User: The target is a HicB-like antitoxin domain-containing protein from Cytophagales, possibly just one domain of it.

Target: MHEMKSRNYKVHITKQEDGGYMANIPSLQHCFSFGETIEEAIEHVKEALEGVLMVMEEKGLPIPDDNDVIEASITISESSSKNRLSNLVSA

Starting antibody Fv, numbered sequentially along each chain: VH: EVQLVESGGGLVQPGKSLKLSCEASGFTFSKSEMHWVRQAPGRGLESVAYISRKGSTTKYADAVKGRFTVSRDNAKNLLFLQMNILKSEDTAMYYCARLEGKSAYWGQGTMVTVSS VL: DIQMTQSPSSLPASLGDRVTINCQASQDIMVHLNWYQQKPGKAPKLLIYYLRKLLDGVPSRFSGSGSGRDSSFTISSLESEDIGSYYCQQKNISSVTFGPGTKLEIK

In silico complex, binder last:
């Protein structure tokens, strides 16, 4: 089965300090939105994404996607005062 | 149905104070950022104040900084605008608004007239 | 903060005309621009969000276009009910700014 012209984008959800959620697509400049729930924030950023892609096409800009992007996380725990890890790594 | 009802407007002398209220219903007020927007007679819309969902972050137009204070009571679904040291240029219709994406809701406004 | 301008400030037009209102932002806001209509004595009404998306129930004669700093609002064929003032509005994370408005009048 072949999925032609499909584009995948990674969405980052950030819980806001004062409640609610920001959703953003880091591979696209200015592609963000907000929602009261995670699901609403994703729905709203999808609407913003549609607009951003149209603008980029009209300007003739290369349109990236995240098909080859792999995200990972690293958790570092502090165990004792003698051996404190000061570095955090994100991919 | 969403409703935003402003109250507290009126005629006031320059240098005096006035407190506006807005009662919200029909949406989850405590999870919504809120705005005060004003419109002087015959003029355009001007954003006056912003307050975050829990009230920890506020922002103001330059013209009102230091004189106006926005606050909220999430338990009572109330938004407030304390207006101190009022000037004639503060004369306007004051709207309470929720301006989040396609969910834009406005009250009917409350008129504030600052005149000697 | 982001400053918004609009042109023209007043726009006399005839029924059936194609009407275009322009909006400029002081920095690139991409698609974070809305268009409002305000009838005299009424609260503003949202017509277009995210630059080009029509709110449900808004007639298809209304459209938005542009990008970044420069955007336009168009009425393809003016009807008498379209008279009023029109505002562009940007919304950043915690910032909202309105353009100065365009008053649309029958010539």
């Amino acid at each position: 089965m072949h999925e032609m012209k499909s584009r995948n984008y990674k969405v980052h959800i950030t819980k806001q300090e004062d409640g609610g959620y920001m959703a953003n697509i880091p591979s696209l400049q200015h592609c963000f939105s907000f929602g009261e729930t995670i699901e609403e924030a994703i729905e709203h950023v999808k609407e913003a994404l549609e607009g951003v892609l149209m603008v980029m096409e009209e300007k003739g800009l290369p349109i990236p996607d995240d098909n080859d992007v792999i995200e990972a996380s690293i958790t570092i725990s502090e165990s004792s005062s003698k051996n404190r890890l000061s570095n955090l790594v994100s991919a | 149905e969403v409703q935003l009802v402003e109250s507290g407007g009126g005629l006031v002398q320059p240098g005096k104070s006035l407190k506006l209220s807005c009662e919200a219903s029909g949406f989850t007020f405590s999870k919504s950022e809120m705005h005060w927007v004003r419109q002087a007679p015959g003029r355009g819309l001007e954003s006056v104040a912003y307050i975050s969902r829990k009230g920890s972050t506020t922002k103001y137009a330059d013209a009102v900084k230091g004189r106006f204070t926005v606050s909220r009571d999430n338990a009572k679904n109330l938004l407030f605008l304390q207006m101190n040291i009022l000037k004639s240029e503060d004369t306007a219709m004051y709207y309470c608004a929720r301006l989040e994406g396609k969910s834009a809701y406005w009250g009917q406004g409350t008129m504030v007239t600052v005149s000697s | 903060d982001i400053q918004m301008t609009q042109s023209p400030s007043s726009l006399p037009a005839s029924l059936g005309d194609r009407v275009t209102i322009n909006c400029q932002a002081s920095q690139d806001i991409m698609v974070h621009l809305n268009w409002y209509q305000q009838k005299p004595g009424k609260a503003p009404k949202l017509l277009i969000y995210y630059l080009r998306k029509l709110l449900d129930g808004v007639p298809s004669r209304f459209s938005g276009s542009g990008s970044g700093r420069d955007s336009s609002f168009t009425i393809s064929s003016l009807e008498s009910e379209d008279i009023g003032s029109y505002y562009c509005q940007q919304k950043n994370i915690s910032s909202v700014t309105f353009g100065p408005g365009t008053k649309l009048e029958i010539k």

Where is the site?

Model: It spans the target's helical stretch from Glu43 to Lys59, strand residues Phe32 to Phe34, and loop residues including Asp18, His30 and Glu36. All structures and binding outcomes here come from computer models, not measurements.

User: Would ordering heavy-chain Arg53→Gln and Thr57→Asn with light-chain Ile93→Leu give me a better binder?

Model: Yes, a better predicted binder, which becomes the working design. In CDR-H2, Gln53 keeps arginine's hydrogen bond to the target's Gly19 backbone, while Asn57 only grazes target Glu17. In CDR-L3, Leu93 retains target Phe34 but leaves Phe32. Heavy-chain Ser56 gains a hydrogen bond to target Asp18, while light-chain Tyr50 loses one to Ser33. No edit can be credited alone.

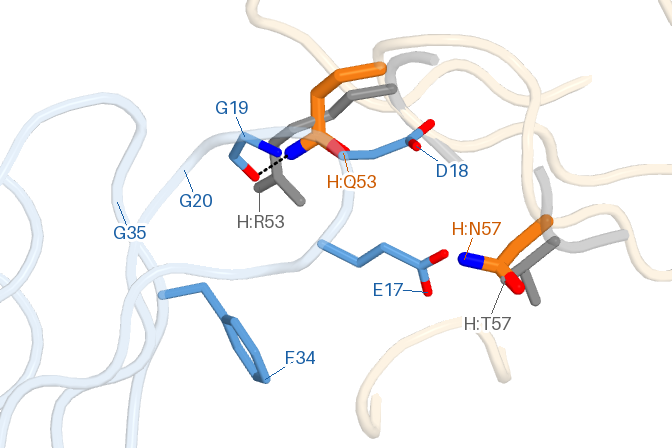
Heavy-chain Arg53→Gln and Thr57→Asn near target Glu17, Asp18 and Gly19, with old side chains gray, new ones orange and target residues blue. These views use one predicted model apiece and draw its polar contacts as dashes; some don't hold up in repeat predictions, and the text doesn't count them.

User: Is binding lost with heavy-chain Ser52→Arg and Ser56→Asp?

Model: Yes, predicted binding declines sharply, and no reliable complex emerges. Both serines hydrogen-bond to target Asp18 in the working design. Arginine may crowd that spot, and aspartate may repel Asp18.

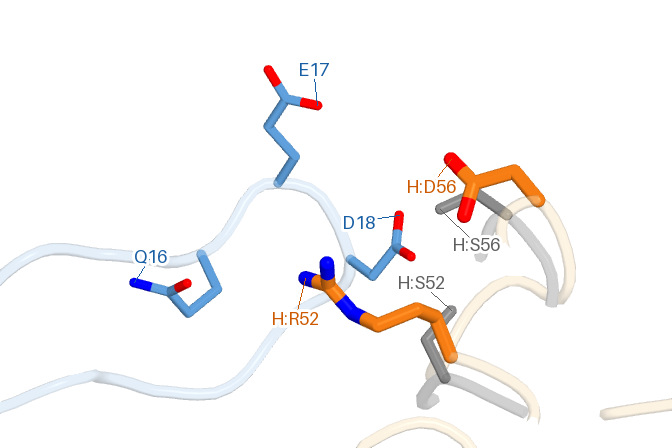
Heavy-chain Ser52→Arg and Ser56→Asp beside target Glu17 and Asp18.

User: Claim: heavy-chain Ser52→Val with light-chain Asp28→Tyr and Leu51→Phe beats the working design. Agree or disagree?

Model: Disagree; it is predicted to bind far worse, with its placement uncertain. Valine lacks the hydroxyl that Ser52 offers target Asp18, making it a plausible culprit. However, the light-chain edits also add bulk where the old residues only brush target His30 and Val55.

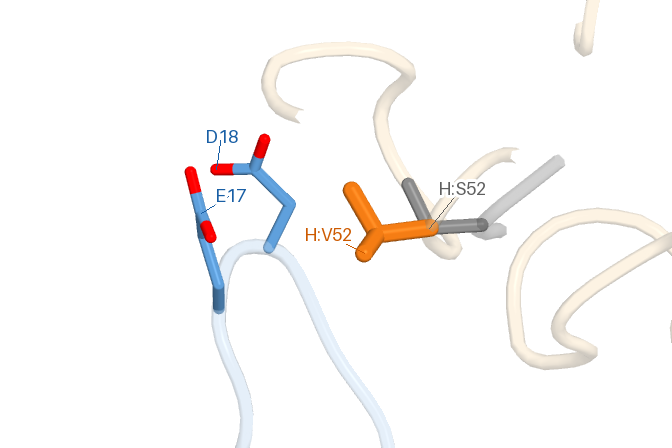
Heavy-chain Ser52→Val beside target Glu17 and Asp18.

User: Would ordering heavy-chain Glu100→His and Lys102→Tyr with light-chain Tyr49→Arg improve things?

Model: No, the prediction is an equivalent binder, so the working design stays. In CDR-H3, His100 loosens the contact with target Phe34, and Tyr102 trades salt bridges to target Glu43 and Glu47 for packing against Glu40, Glu43 and His44. Framework Arg49 replaces a hydrogen bond to target Glu47 with a salt bridge, while light-chain Lys53 loses its bridge to Glu50. Gains and losses may cancel.

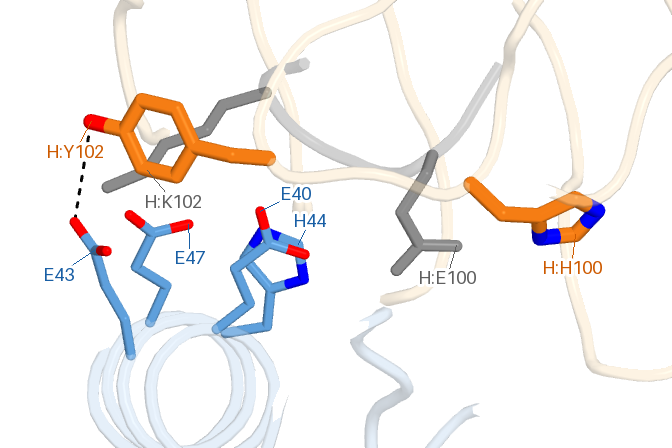
Heavy-chain Lys102→Tyr and Glu100→His near target Glu43, His44 and Glu47, with the old binder overlaid on the new pose.

User: Is binding lost with light-chain Leu33→Val and Leu93→Phe?

Model: No, predicted binding is gained, and both edits carry forward. Phe93 keeps target Phe34 and also reaches Met22, a hydrophobic patch suited to a ring. Light-chain Asp28 settles against target His30. Position 33 makes no lasting contact either way, though it could act indirectly.

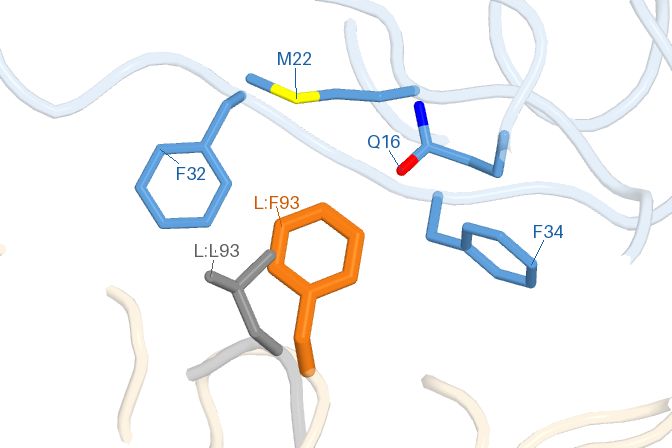
Light-chain Leu93→Phe near target Met22, Phe32 and Phe34.

User: Claim: heavy-chain Lys31→Gly with light-chain His32→Asn and Tyr50→His binds better. Agree?

Model: Disagree; modelled binding is far worse, with no dependable pose. Lys31 lies against target Glu36, His32 bonds to the target's His30 backbone and touches Phe32, and Tyr50 covers target His44, Glu47 and Ala48. Shrinking all three probably strips away too much packing.

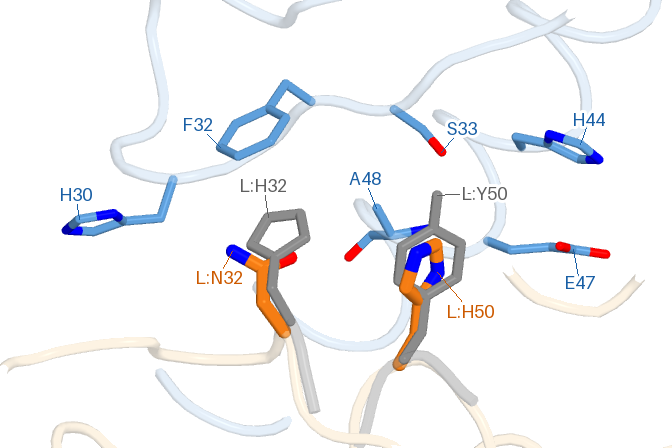
Light-chain Tyr50→His and His32→Asn near target His30, Phe32, Glu47 and Ala48.

User: Would ordering heavy-chain Gly101→Val give me a better binder?

Model: Yes, a far better one by prediction, and it joins the working design. Glycine makes no stable contact from this CDR-H3 position, whereas valine nestles against target Phe34 and His44, apparently filling a gap with nonpolar surface. Light-chain Tyr50 regains its bond to target Ser33, although Asp28 leaves His30. At target Glu36, a salt bridge from heavy-chain Lys31 replaces links from heavy-chain Ser32 and Arg98.

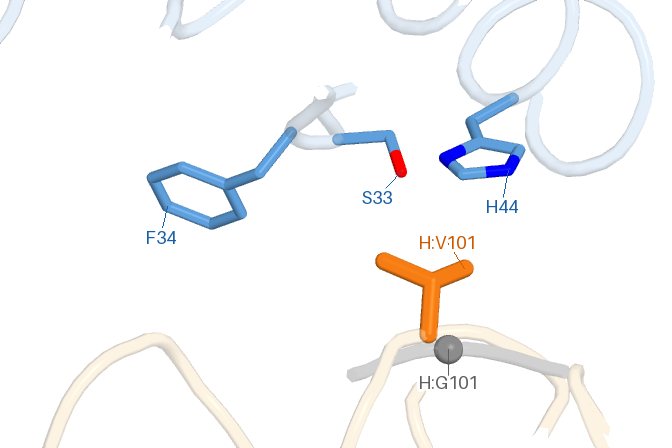
Heavy-chain Gly101→Val beside target Ser33, Phe34 and His44.

User: Is binding lost with light-chain Phe93→Leu?

Model: No, predicted binding is preserved, and Phe93 stays. The ring rests on target Phe34, while leucine meets Met22 instead. Either hydrophobe seems adequate, which cautions against crediting the earlier gain to phenylalanine alone.

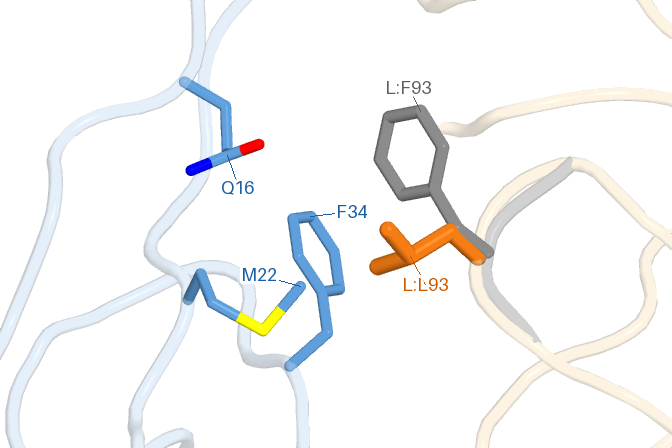
Light-chain Phe93→Leu near target Met22 and Phe34.

User: Claim: heavy-chain Gln53→Arg with Asn57→Glu beats the working design. Agree?

Model: Disagree; it is expected to bind worse. Arg53 gains a salt bridge to target Glu36 but gives up glutamine's hydrogen bond to the Gly19 backbone. Glu57 loses asparagine's faint contact with target Glu17 and Asp18, perhaps through charge repulsion. Either edit could be responsible.

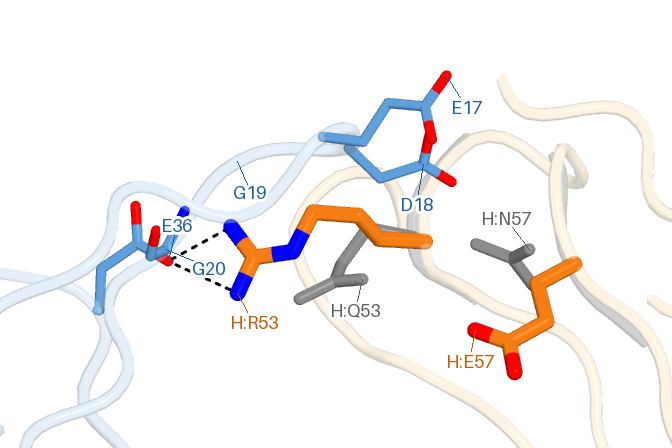
Heavy-chain Gln53→Arg and Asn57→Glu near target Glu17, Asp18, Gly19 and Glu36.

User: Would ordering light-chain Phe93→Leu with Val96→Ala be an improvement?

Model: No, it models as an equivalent binder, and neither edit is kept. Leucine here takes over the ring's contact with target Phe34. Neither side chain at CDR-L3 position 96 engages the target consistently.

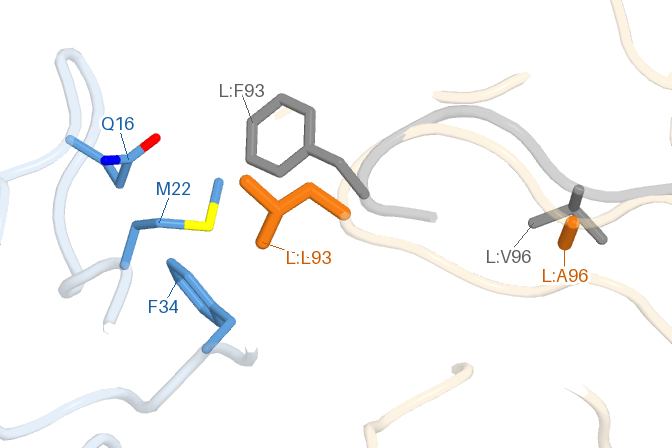
Light-chain Phe93→Leu and Val96→Ala, with target Met22 and Phe34.

User: Is binding lost with light-chain Asn92→Ile?

Model: No, it holds level in the prediction, so Asn92 remains. Both side chains lean on target Phe32, which light-chain Phe93 now touches too. The extra hydrophobic surface brings no evident benefit.

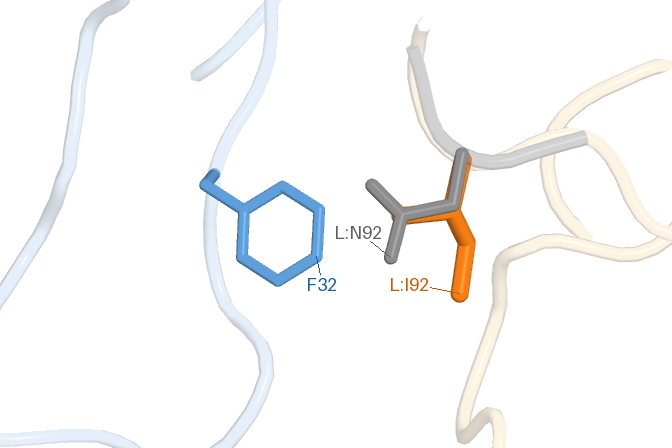
Light-chain Asn92→Ile beside target Phe32.

User: Claim: heavy-chain Lys54→Asp with light-chain Tyr50→His and Phe93→Tyr binds better. Agree?

Model: Disagree; predicted binding is far worse, and the complex cannot be placed reliably. Asp54 puts negative charge where lysine contacts target Asp18. His50 shortens the side chain that bonds to target Ser33, and Tyr93 adds a hydroxyl near target Phe34. Tyr50→His now appears in two steep declines, but never alone.

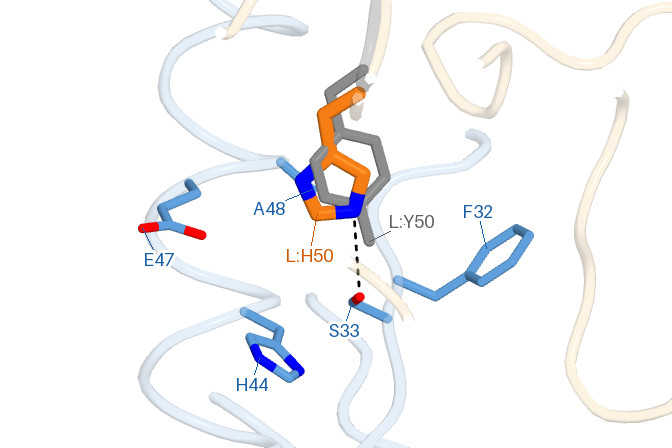
Light-chain Tyr50→His near target Ser33, Glu47 and Ala48.

User: Would ordering heavy-chain Gly55→Leu give me a better binder?

Model: No, a worse one, as modelled. Glycine's backbone hydrogen-bonds to target Asp18, while leucine makes no lasting contact. Heavy-chain Gln53 also loses target Asp18 and Gly19, and heavy-chain Lys31 loses its bridge to Glu36. This CDR-H2 turn may need a backbone shape that glycine adopts more easily.

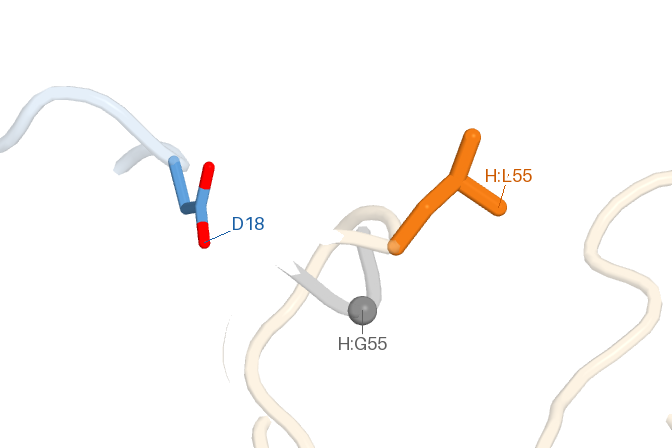
Heavy-chain Gly55→Leu beside target Asp18.

User: Is binding lost with heavy-chain Thr58→Ile and light-chain Phe93→Leu?

Model: No, computed binding is preserved, and the working design stands. Position 58 has no regular target partner before or after, and Leu93 again swaps target Phe34 for Met22.

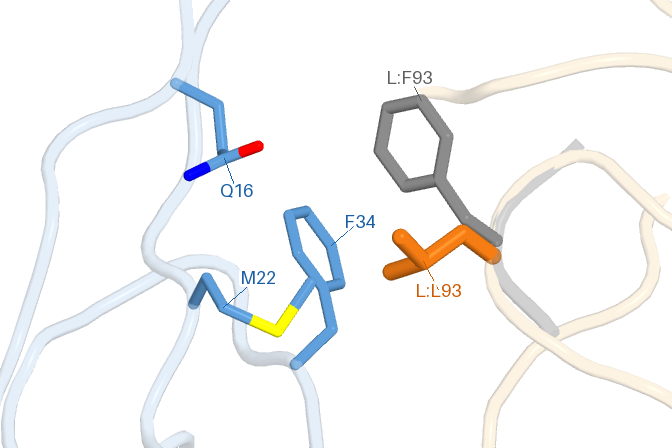
Light-chain Phe93→Leu near target Met22 and Phe34.

User: Claim: light-chain Leu55→Ala binds better. Agree?

Model: Disagree; the prediction is about equal, so leucine stays. Neither residue at this CDR-L2 position holds a target contact, which probably explains the indifference.

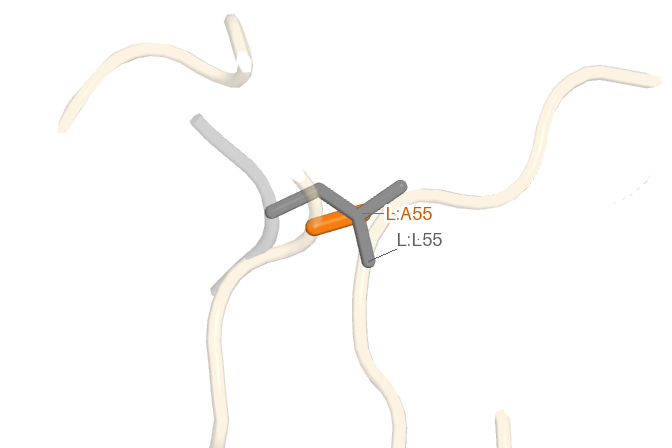
Light-chain Leu55→Ala, with no target residue close enough to draw.

User: Which design is best overall?

Model: The one from round seven, with heavy-chain Gln53, Asn57 and Val101 and light-chain Val33 and Phe93. It is predicted to bind far better than the start, though its modelled interface is only moderately confident.

Final sequence: VH: EVQLVESGGGLVQPGKSLKLSCEASGFTFSKSEMHWVRQAPGRGLESVAYISQKGSNTKYADAVKGRFTVSRDNAKNLLFLQMNILKSEDTAMYYCARLEVKSAYWGQGTMVTVSS VL: DIQMTQSPSSLPASLGDRVTINCQASQDIMVHVNWYQQKPGKAPKLLIYYLRKLLDGVPSRFSGSGSGRDSSFTISSLESEDIGSYYCQQKNFSSVTFGPGTKLEIK

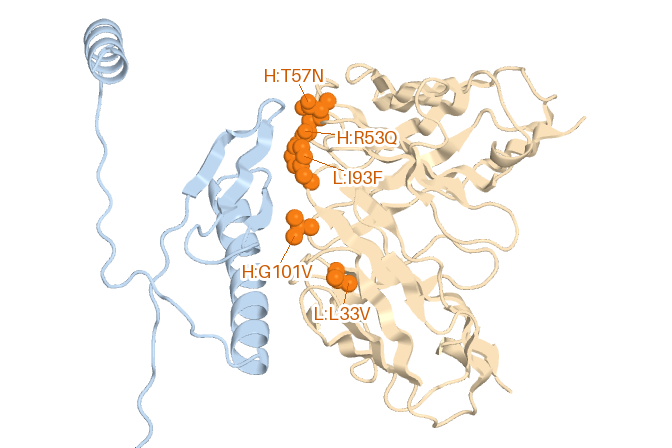
The final complex, with the target pale blue, the binder pale orange and side chains that differ from the start as orange spheres.

User: What does this target want from a binder?

Model: The predictions favor a compact hydrophobe, valine, at heavy-chain 101 against target Phe34 and His44, with phenylalanine or leucine at light-chain 93 nearby. They also favor a CDR-H2 loop that cradles target Asp18 using the Ser52 and Ser56 hydroxyls and the Lys54 and Gly55 backbone, with Gln53 bonding to target Gly19.

In the favored model, light-chain Met30 and Val31 cover the helix's nonpolar face, while His32 and Tyr50 supply rings that both pack and hydrogen-bond. Positive side chains meet the target's glutamates: heavy-chain Lys31 at Glu36, heavy-chain Lys102 at Glu43 and Glu47, light-chain Lys53 at Glu50 and light-chain Arg52 at Glu58.

The predictions argue against bulk at heavy-chain Gly55. Less certainly, since those edits come in groups, they disfavor replacing heavy-chain Ser52, shrinking light-chain Tyr50 or placing acidic side chains near target Asp18.